# Teaching a nanobody its target, edit by edit

The target is DUF3301 domain-containing protein from Pseudomonas matsuisoli, shown here as a sequence that may be one domain of it, and the binder is a nanobody.

Target: MEHLIFAAIFVVLMGLQYWKWQRDTASGWPKAFSSTLEEHGLTCAEVLAERIDRSPDCMQRVFRANSGKYYLFVWTRMGNFWTYPDVVFREIPESRALAAKI

Starting nanobody: QVQLQESGGGTVQPGGSLKLSCSAAPEPHLIIIFMGWFRQAPGQEREFVAGINLDSGRTYYADSVKGRFTISRDNAMNAVYLQMNSVKAEDTAVYYCAARVLDLENLLAPLQPYWGQGTQVTVSS

The predicted pose of the binder on its target:
């Protein structure tokens, strides 16, 4: 009985967190970035490089997290009102991250 | 570069079904992160049909095709399919496969789509 109650609470909390992430992603790349790191339990230690495009809306950021690992974050919209913003979040090798810094 | 090949186009009756396929052959330093389908009828702008984020698995559909079309991917991760059910005359168009890729040798390169050559779908009675 207690295991089922705790599992149900956990499912609800995970659902609320996912809904928050979806809303933050739709609001623009700044909130999408912070919410994505929060979801992974990370904070940004250093932004190494970034590219921001306005047409189409696309933001790419190479950064080092508090874990010491390096990541690529991409936020993008596919165009018209039928295309929703989406996120790509990937760990990348240090050598590639440092190459992007220049 | 990425080479995209569509197949499966043809003529289908209203209410019928058709399955489009797209295979990708990226160079080793390119990772495909988005794939999808766009379509263009004569005299009209190219419009989004369906897409899939290969990192998250999220799928997206234009309102005009929701419930009728399904996008899916091959276990090989470099092919996508568009299952077209309950087709209508308004679905007549050239269907283009599109992909966006990450260049591991240039992580900040613009994420411009790569396009296939297109495959004709004609809905006629």

Every structure and every outcome below is computed, so a change in binding is a prediction and not something measured. Residues are numbered sequentially along each chain shown.

## F34N

Is the F34N mutant, altered in CDR1 of the binder, worse at binding than the current lead, which here is the starting nanobody?

Result: Yes, it is predicted to be worse, so F34 stays. In the lead, F34 rests against target residues T76 and V88. N34 loses both and only comes near the target's D86. A likely reason is that a small polar side chain cannot replace the nonpolar surface of phenylalanine beside V88.

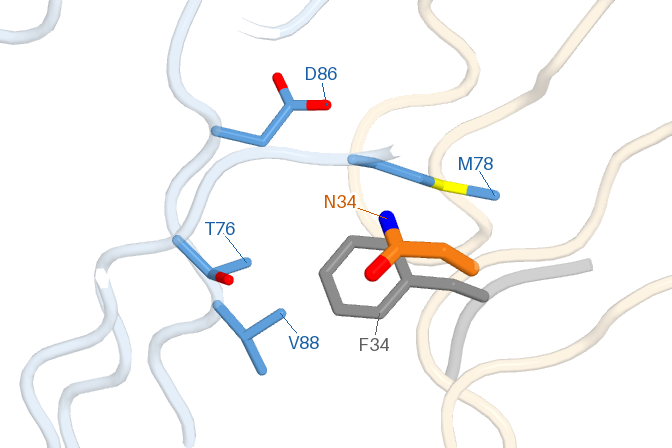
F34N in close-up, with the old side chain in gray, the new one in orange and target residues T76, M78, D86 and V88 in blue. Only one of the repeated predictions is pictured each time, with dashes for its possible hydrogen bonds; the description keeps to bonds found in a majority of the models.

## E105Q

Can you tell me whether E105Q, a replacement in CDR3 of the binder, improves or worsens binding to the target?

Result: Neither; the predicted binding looks neutral, and the current lead is unchanged. E105 sits at the margin of the interface, making only slight contact with the target's R96, and Q105 does the same. The replacement removes a negative charge at nearly constant size. With so little contact at stake, that charge probably contributes little here.

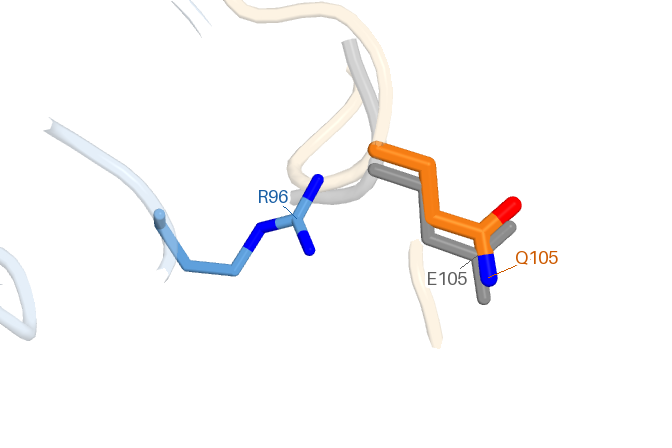
E105Q in close-up, beside target residue R96.

## N53M/S56G/E105L

Tell me whether N53M/S56G/E105L, two replacements in CDR2 and one in CDR3, affects how the binder binds the target.

Result: It seems to: predicted binding weakens by a large margin, and none of the three is kept. In the lead, the N53 side chain hydrogen-bonds to the target's D86 and to the backbone of V87. S56 lies at the edge of D86, and E105 at the edge of R96. The mutant's placement on the target is too uncertain to read new contacts from. Methionine cannot make the hydrogen bonds of N53, which may matter, but the three replacements arrive together and their effects cannot be separated.

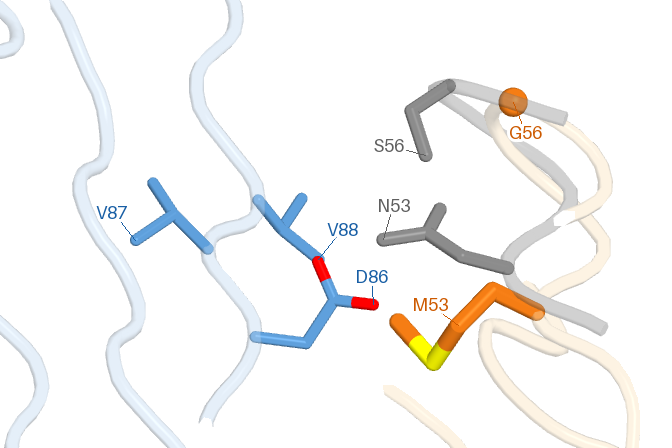
N53M and S56G in close-up, near target residues D86, V87 and V88.

## L108W

What verdict would you give L108W, a replacement in CDR3, for binding the target?

Result: Unfavourable; binding is predicted to go down, and L108 stays. L108 nestles against A49, E50 and Q60 of the target. W108 keeps all three and adds R51 and A100, so its own contacts grow. Nearby, though, L107 of the binder loses V62 and R96, and A109 loses its backbone hydrogen bond to Q60. The inference is that tryptophan is too bulky for this spot and disturbs its neighbours.

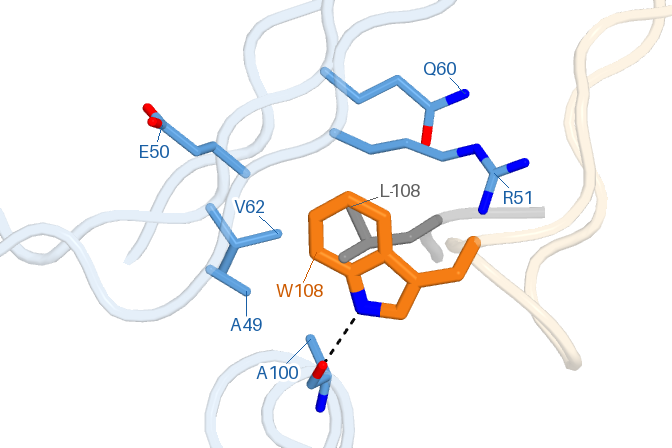
L108W in close-up, among target residues A49, E50, R51, Q60, V62 and A100.

## P113D

Is the P113D mutant, changed near the end of CDR3, worse at binding than the current lead?

Result: No, it is predicted to be better, and P113D is carried forward in the new lead. Neither P113 nor D113 has a steady contact with the target. The differences appear elsewhere on the binder: the D55 side chain gains a hydrogen bond to the backbone of the target's F89, R58 reaches W21, and L111 reaches T76. The contacts do not show how position 113 would bring this about, so the cause stays open.

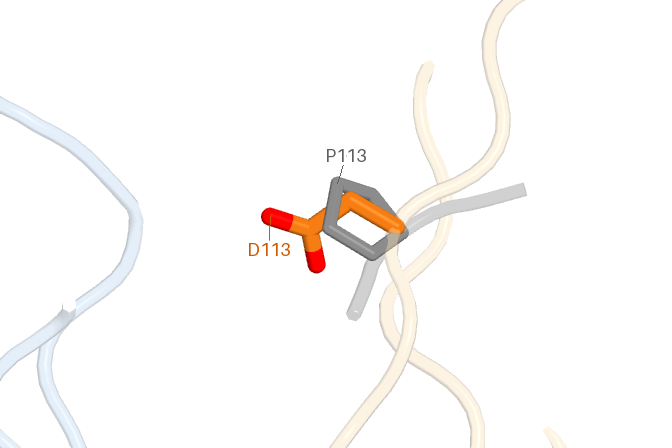
P113D in close-up, with no target residue close enough to be drawn.

## L104E

Can you tell me whether L104E, another CDR3 replacement, improves or worsens binding to the target?

Result: It improves it, by prediction, and L104E joins P113D in the current lead. L104 touches the target's R96 and also holds it through a backbone hydrogen bond. E104 keeps the backbone bond but not the side-chain contact, while L107 of the binder gains contact with L72. A plausible reason is charge: an acidic side chain suits a neighbourhood containing the positive R96 better than leucine does, even though no salt bridge appears in this model.

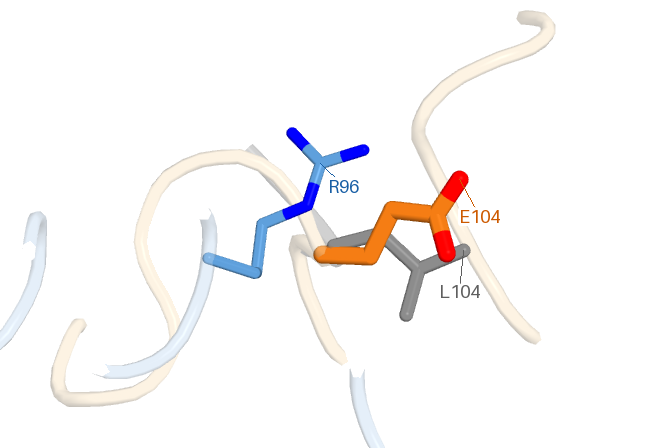
L104E in close-up, beside target residue R96.

## I33S/R58I/L108Y

Tell me whether I33S/R58I/L108Y, with one replacement in each of the three CDRs, affects how the binder binds the target.

Result: It seems to: predicted binding weakens greatly, and the current lead stands. In that lead, I33 touches V88 of the target, R58 lies along Q22, and L108 meets A49, E50 and Q60. The mutant has no reliably modelled position, so its own contacts cannot be read. Serine gives up nonpolar surface and isoleucine gives up a positive charge, and either loss could hurt. The trial cannot say which replacement does the damage.

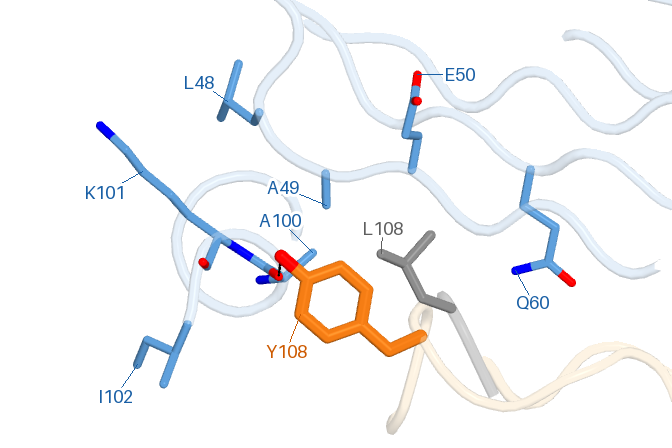
L108Y in close-up, near target residues L48, A49, E50, Q60, A100, K101 and I102.

## D55L/L102W/L107M

What verdict would you give D55L/L102W/L107M, one CDR2 replacement and two in CDR3, for binding the target?

Result: Unfavourable; predicted binding goes down by a large margin, and nothing is carried forward. D55 forms a salt bridge with the target's R90 and a side-chain hydrogen bond to the backbone of F89. L55 keeps only the contact with V88. W102 still meets L72 and adds R90, while M107 keeps its backbone bond to Q60 but exchanges V62 and L72 for I92. Losing the negative charge opposite R90 is a likely contributor, though the three replacements cannot be told apart.

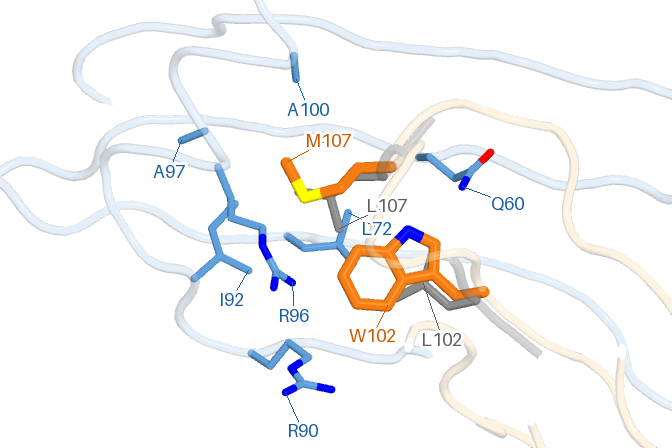
L102W and L107M in close-up, among target residues Q60, L72, R90, I92, R96, A97 and A100.

## M35P/R100W/P110W

Is the M35P/R100W/P110W mutant, with one replacement in CDR1 and two in CDR3, worse at binding than the current lead?

Result: Yes, it is predicted to be far worse, and the lead keeps M35, R100 and P110. The R100 side chain hydrogen-bonds to the target's T76 and to the backbone of R77; W100 loses both and leans on M78 instead. P110 gives up R51 and, as tryptophan, only grazes Q60. Position 35 has no steady target contact before or after. The missing hydrogen bonds of R100 may explain part of the drop, but the blame is shared among three changes.

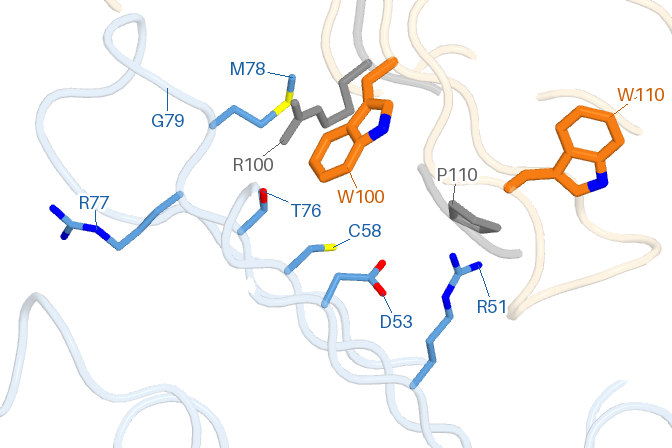
R100W and P110W in close-up, near target residues R51, D53, C58, T76, R77, M78 and G79.

## S56R

Can you tell me whether S56R, a CDR2 replacement, improves or worsens binding to the target?

Result: Neither; it looks neutral by prediction, and S56 remains in the current lead. S56 makes only marginal contact with the target's D86. R56 forms a salt bridge with D86 and lies against W21, and R58 of the binder gains a hydrogen bond to Q22. The charges match well, yet no predicted gain follows. The contacts do not explain why, and they warn that an added salt bridge need not bring tighter binding.

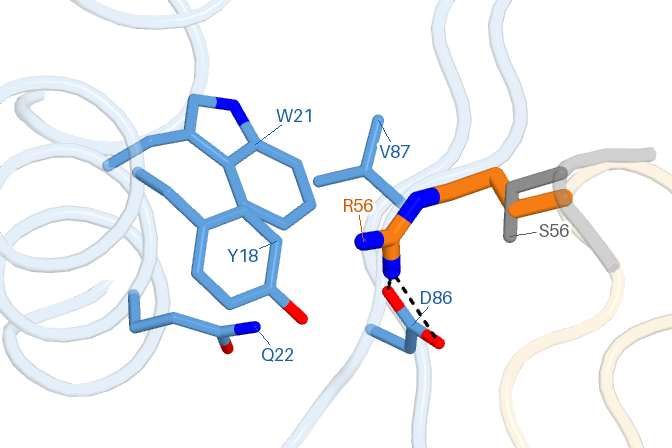
S56R in close-up, near target residues Y18, W21, Q22, D86 and V87.

## F34R

Tell me whether F34R, in CDR1, affects how the binder binds the target.

Result: It seems to: predicted binding weakens by a large margin, so F34 stays. In the lead, F34 touches T76, M78, D86 and V88. R34 leaves all four, moving to W82 and hydrogen-bonding to the backbone of Y84. Elsewhere, R100 loses its hydrogen bonds to T76 and the R77 backbone. As with F34N, the likely problem is a polar side chain where a large nonpolar one fits, and the new contacts do not make up for it.

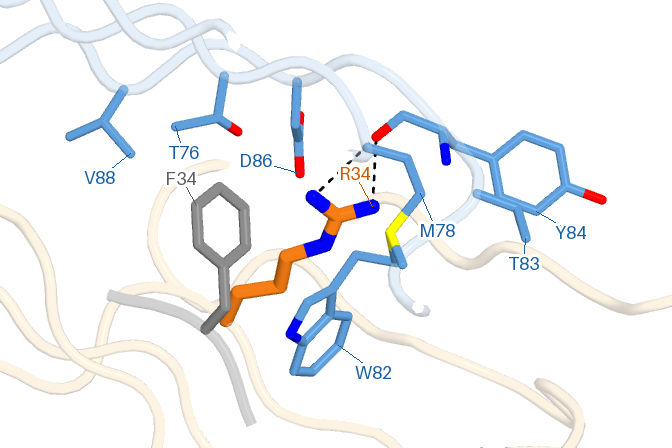
F34R in close-up, among target residues T76, M78, W82, T83, Y84, D86 and V88.

## I33L

What verdict would you give I33L, a CDR1 replacement, for binding the target?

Result: Neutral; predicted binding is flat, and I33 is retained. I33 touches V88 of the target, and L33 keeps that contact while adding V74. Two contacts fade elsewhere, L107 with L72 and L111 with T76. Isoleucine and leucine are both nonpolar and alike in size, which probably explains why the exchange is tolerated.

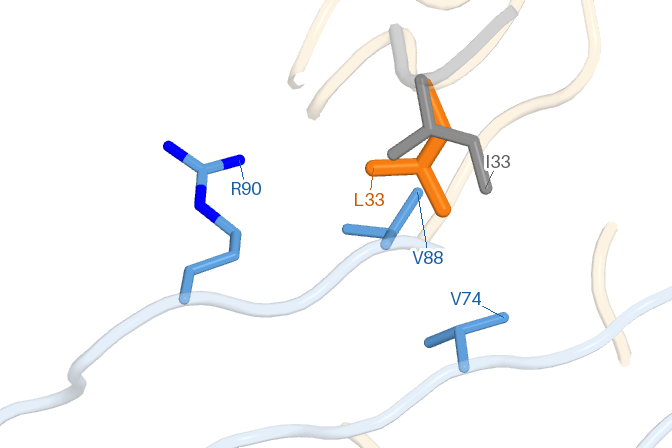
I33L in close-up, beside target residues V74, V88 and R90.

## L108M

Is the L108M mutant, again in CDR3, worse at binding than the current lead?

Result: No, the two are predicted to be comparable, and L108 stays. M108 keeps A49, E50 and Q60 of the target and adds R51, while L107 of the binder loses L72. Methionine is nonpolar and slender, without the broad ring system of tryptophan, so it can plausibly occupy leucine's place without much disturbance.

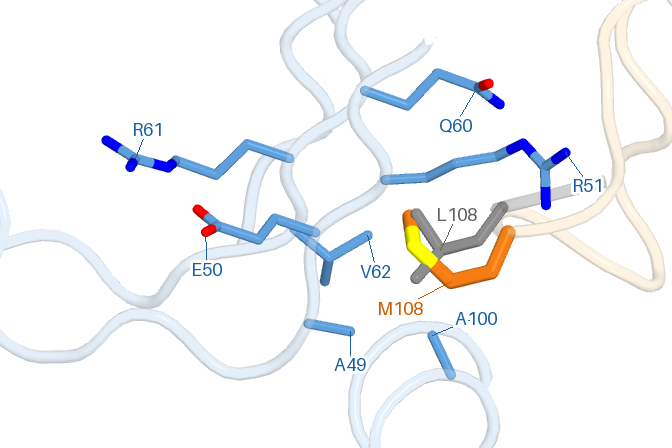
L108M in close-up, among target residues A49, E50, R51, Q60, R61, V62 and A100.

## R100N

Can you tell me whether R100N, in CDR3, improves or worsens binding to the target?

Result: It worsens it, by prediction, and R100 is kept. The lead's R100 side chain hydrogen-bonds to T76 and to the backbone of R77. N100 makes neither bond and only skims M78. Asparagine is polar too, but it is shorter and uncharged, so the likely inference is that it cannot reach what arginine reaches.

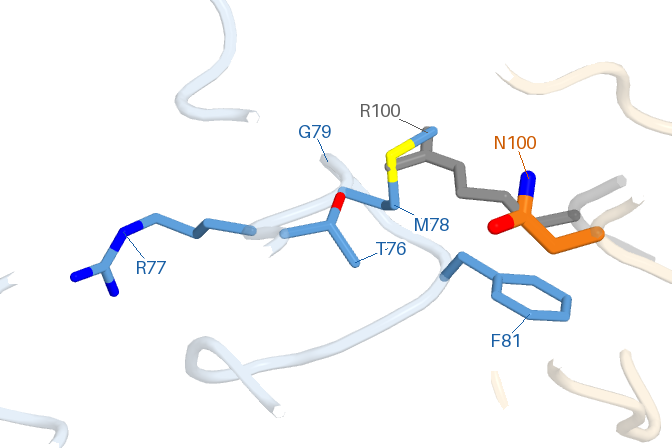
R100N in close-up, near target residues T76, R77, M78, G79 and F81.

## I31S/I32P/D55E

Tell me whether I31S/I32P/D55E, two replacements in CDR1 and one in CDR2, affects how the binder binds the target.

Result: It seems to: predicted binding improves, and all three join P113D and L104E in the current lead. I31 gives up its contact with the target's R90 on becoming serine, and position 32 has no steady contact either way. E55 keeps V88 and the salt bridge with R90 but loses the hydrogen bond to the F89 backbone. Meanwhile E104 gains a salt bridge with R90. That extra pairing of opposite charges may help, but the credit cannot be divided among the three.

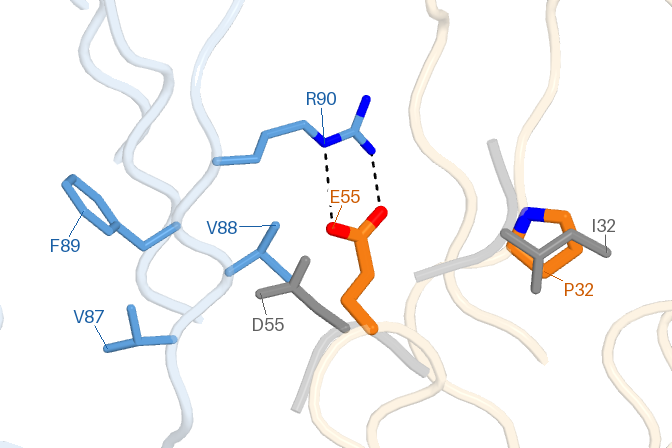
I32P and D55E in close-up, near target residues V87, V88, F89 and R90.

## L108F

What verdict would you give L108F, in CDR3, for binding the target?

Result: Unfavourable; binding is predicted to go down, and L108 stays. F108 keeps A49, E50 and Q60 of the target and adds R61, V62 and A100. At the same time, L107 of the binder loses V62 and L72. As with L108W, the aromatic ring gains contacts of its own while a neighbour loses some, which suggests a spot poorly suited to a bulky ring.

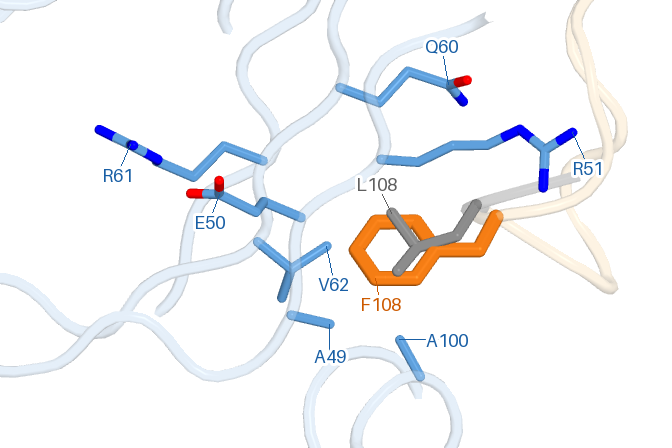
L108F in close-up, among target residues A49, E50, R51, Q60, R61, V62 and A100.

## L102Y

Is the L102Y mutant, in CDR3, worse at binding than the current lead?

Result: Yes, it is predicted to be far worse, and L102 stays. L102 and Y102 both touch the target's L72, though L107 of the binder loses its own contact with that residue. The same loss accompanies the neutral I33L and L108M, so it cannot account for so large a drop. Tyrosine's added bulk and polarity may be unwelcome here, but the contacts leave much unexplained.

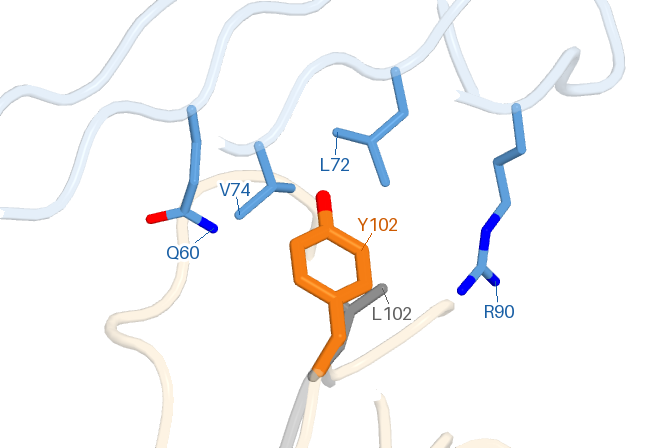
L102Y in close-up, near target residues Q60, L72, V74 and R90.

## The design that remains

The overall best is the lead carrying I31S, I32P, D55E, L104E and P113D. It is predicted to bind far better than the starting nanobody, with moderate confidence in its modelled interface.

Final nanobody: QVQLQESGGGTVQPGGSLKLSCSAAPEPHLSPIFMGWFRQAPGQEREFVAGINLESGRTYYADSVKGRFTISRDNAMNAVYLQMNSVKAEDTAVYYCAARVLDEENLLAPLQDYWGQGTQVTVSS

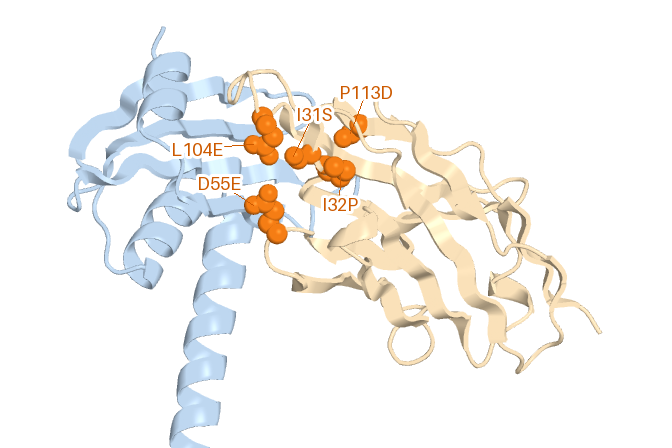
The whole final complex, with the target in pale blue, the binder in pale orange and the side chains that differ from the start as orange spheres.

## What this target wants from a binder

The predictions favor a nonpolar core in the binder with charged and polar groups around it. Position 34 wants phenylalanine against the target's T76, M78, D86 and V88; both polar replacements weaken predicted binding. Position 33 accepts isoleucine or leucine beside V88. Position 108 wants a slim nonpolar side chain near A49, E50 and Q60: leucine and methionine serve equally, while phenylalanine and tryptophan do worse despite extra contacts. Position 102 favors leucine beside L72 over tyrosine.

Around that core, R100 is best kept for its hydrogen bonds to T76 and the R77 backbone. The target's R90 and R96 favor acidic partners. Glutamate at 104 helps when tested alone, and glutamate at 55 belongs to a successful trio, so its own share is unknown. Aspartate at 113 also helps, for reasons the contacts do not reveal.

Losing N53's hydrogen bonds, R58's positive charge or the acid at 55 looks risky, but those losses are only seen in combinations. The edge positions 56 and 105 tolerate S56R and E105Q without gain. The broadest caution is that more contacts do not guarantee better predicted binding: what a new side chain does to its neighbours deserves as much attention as what it touches itself.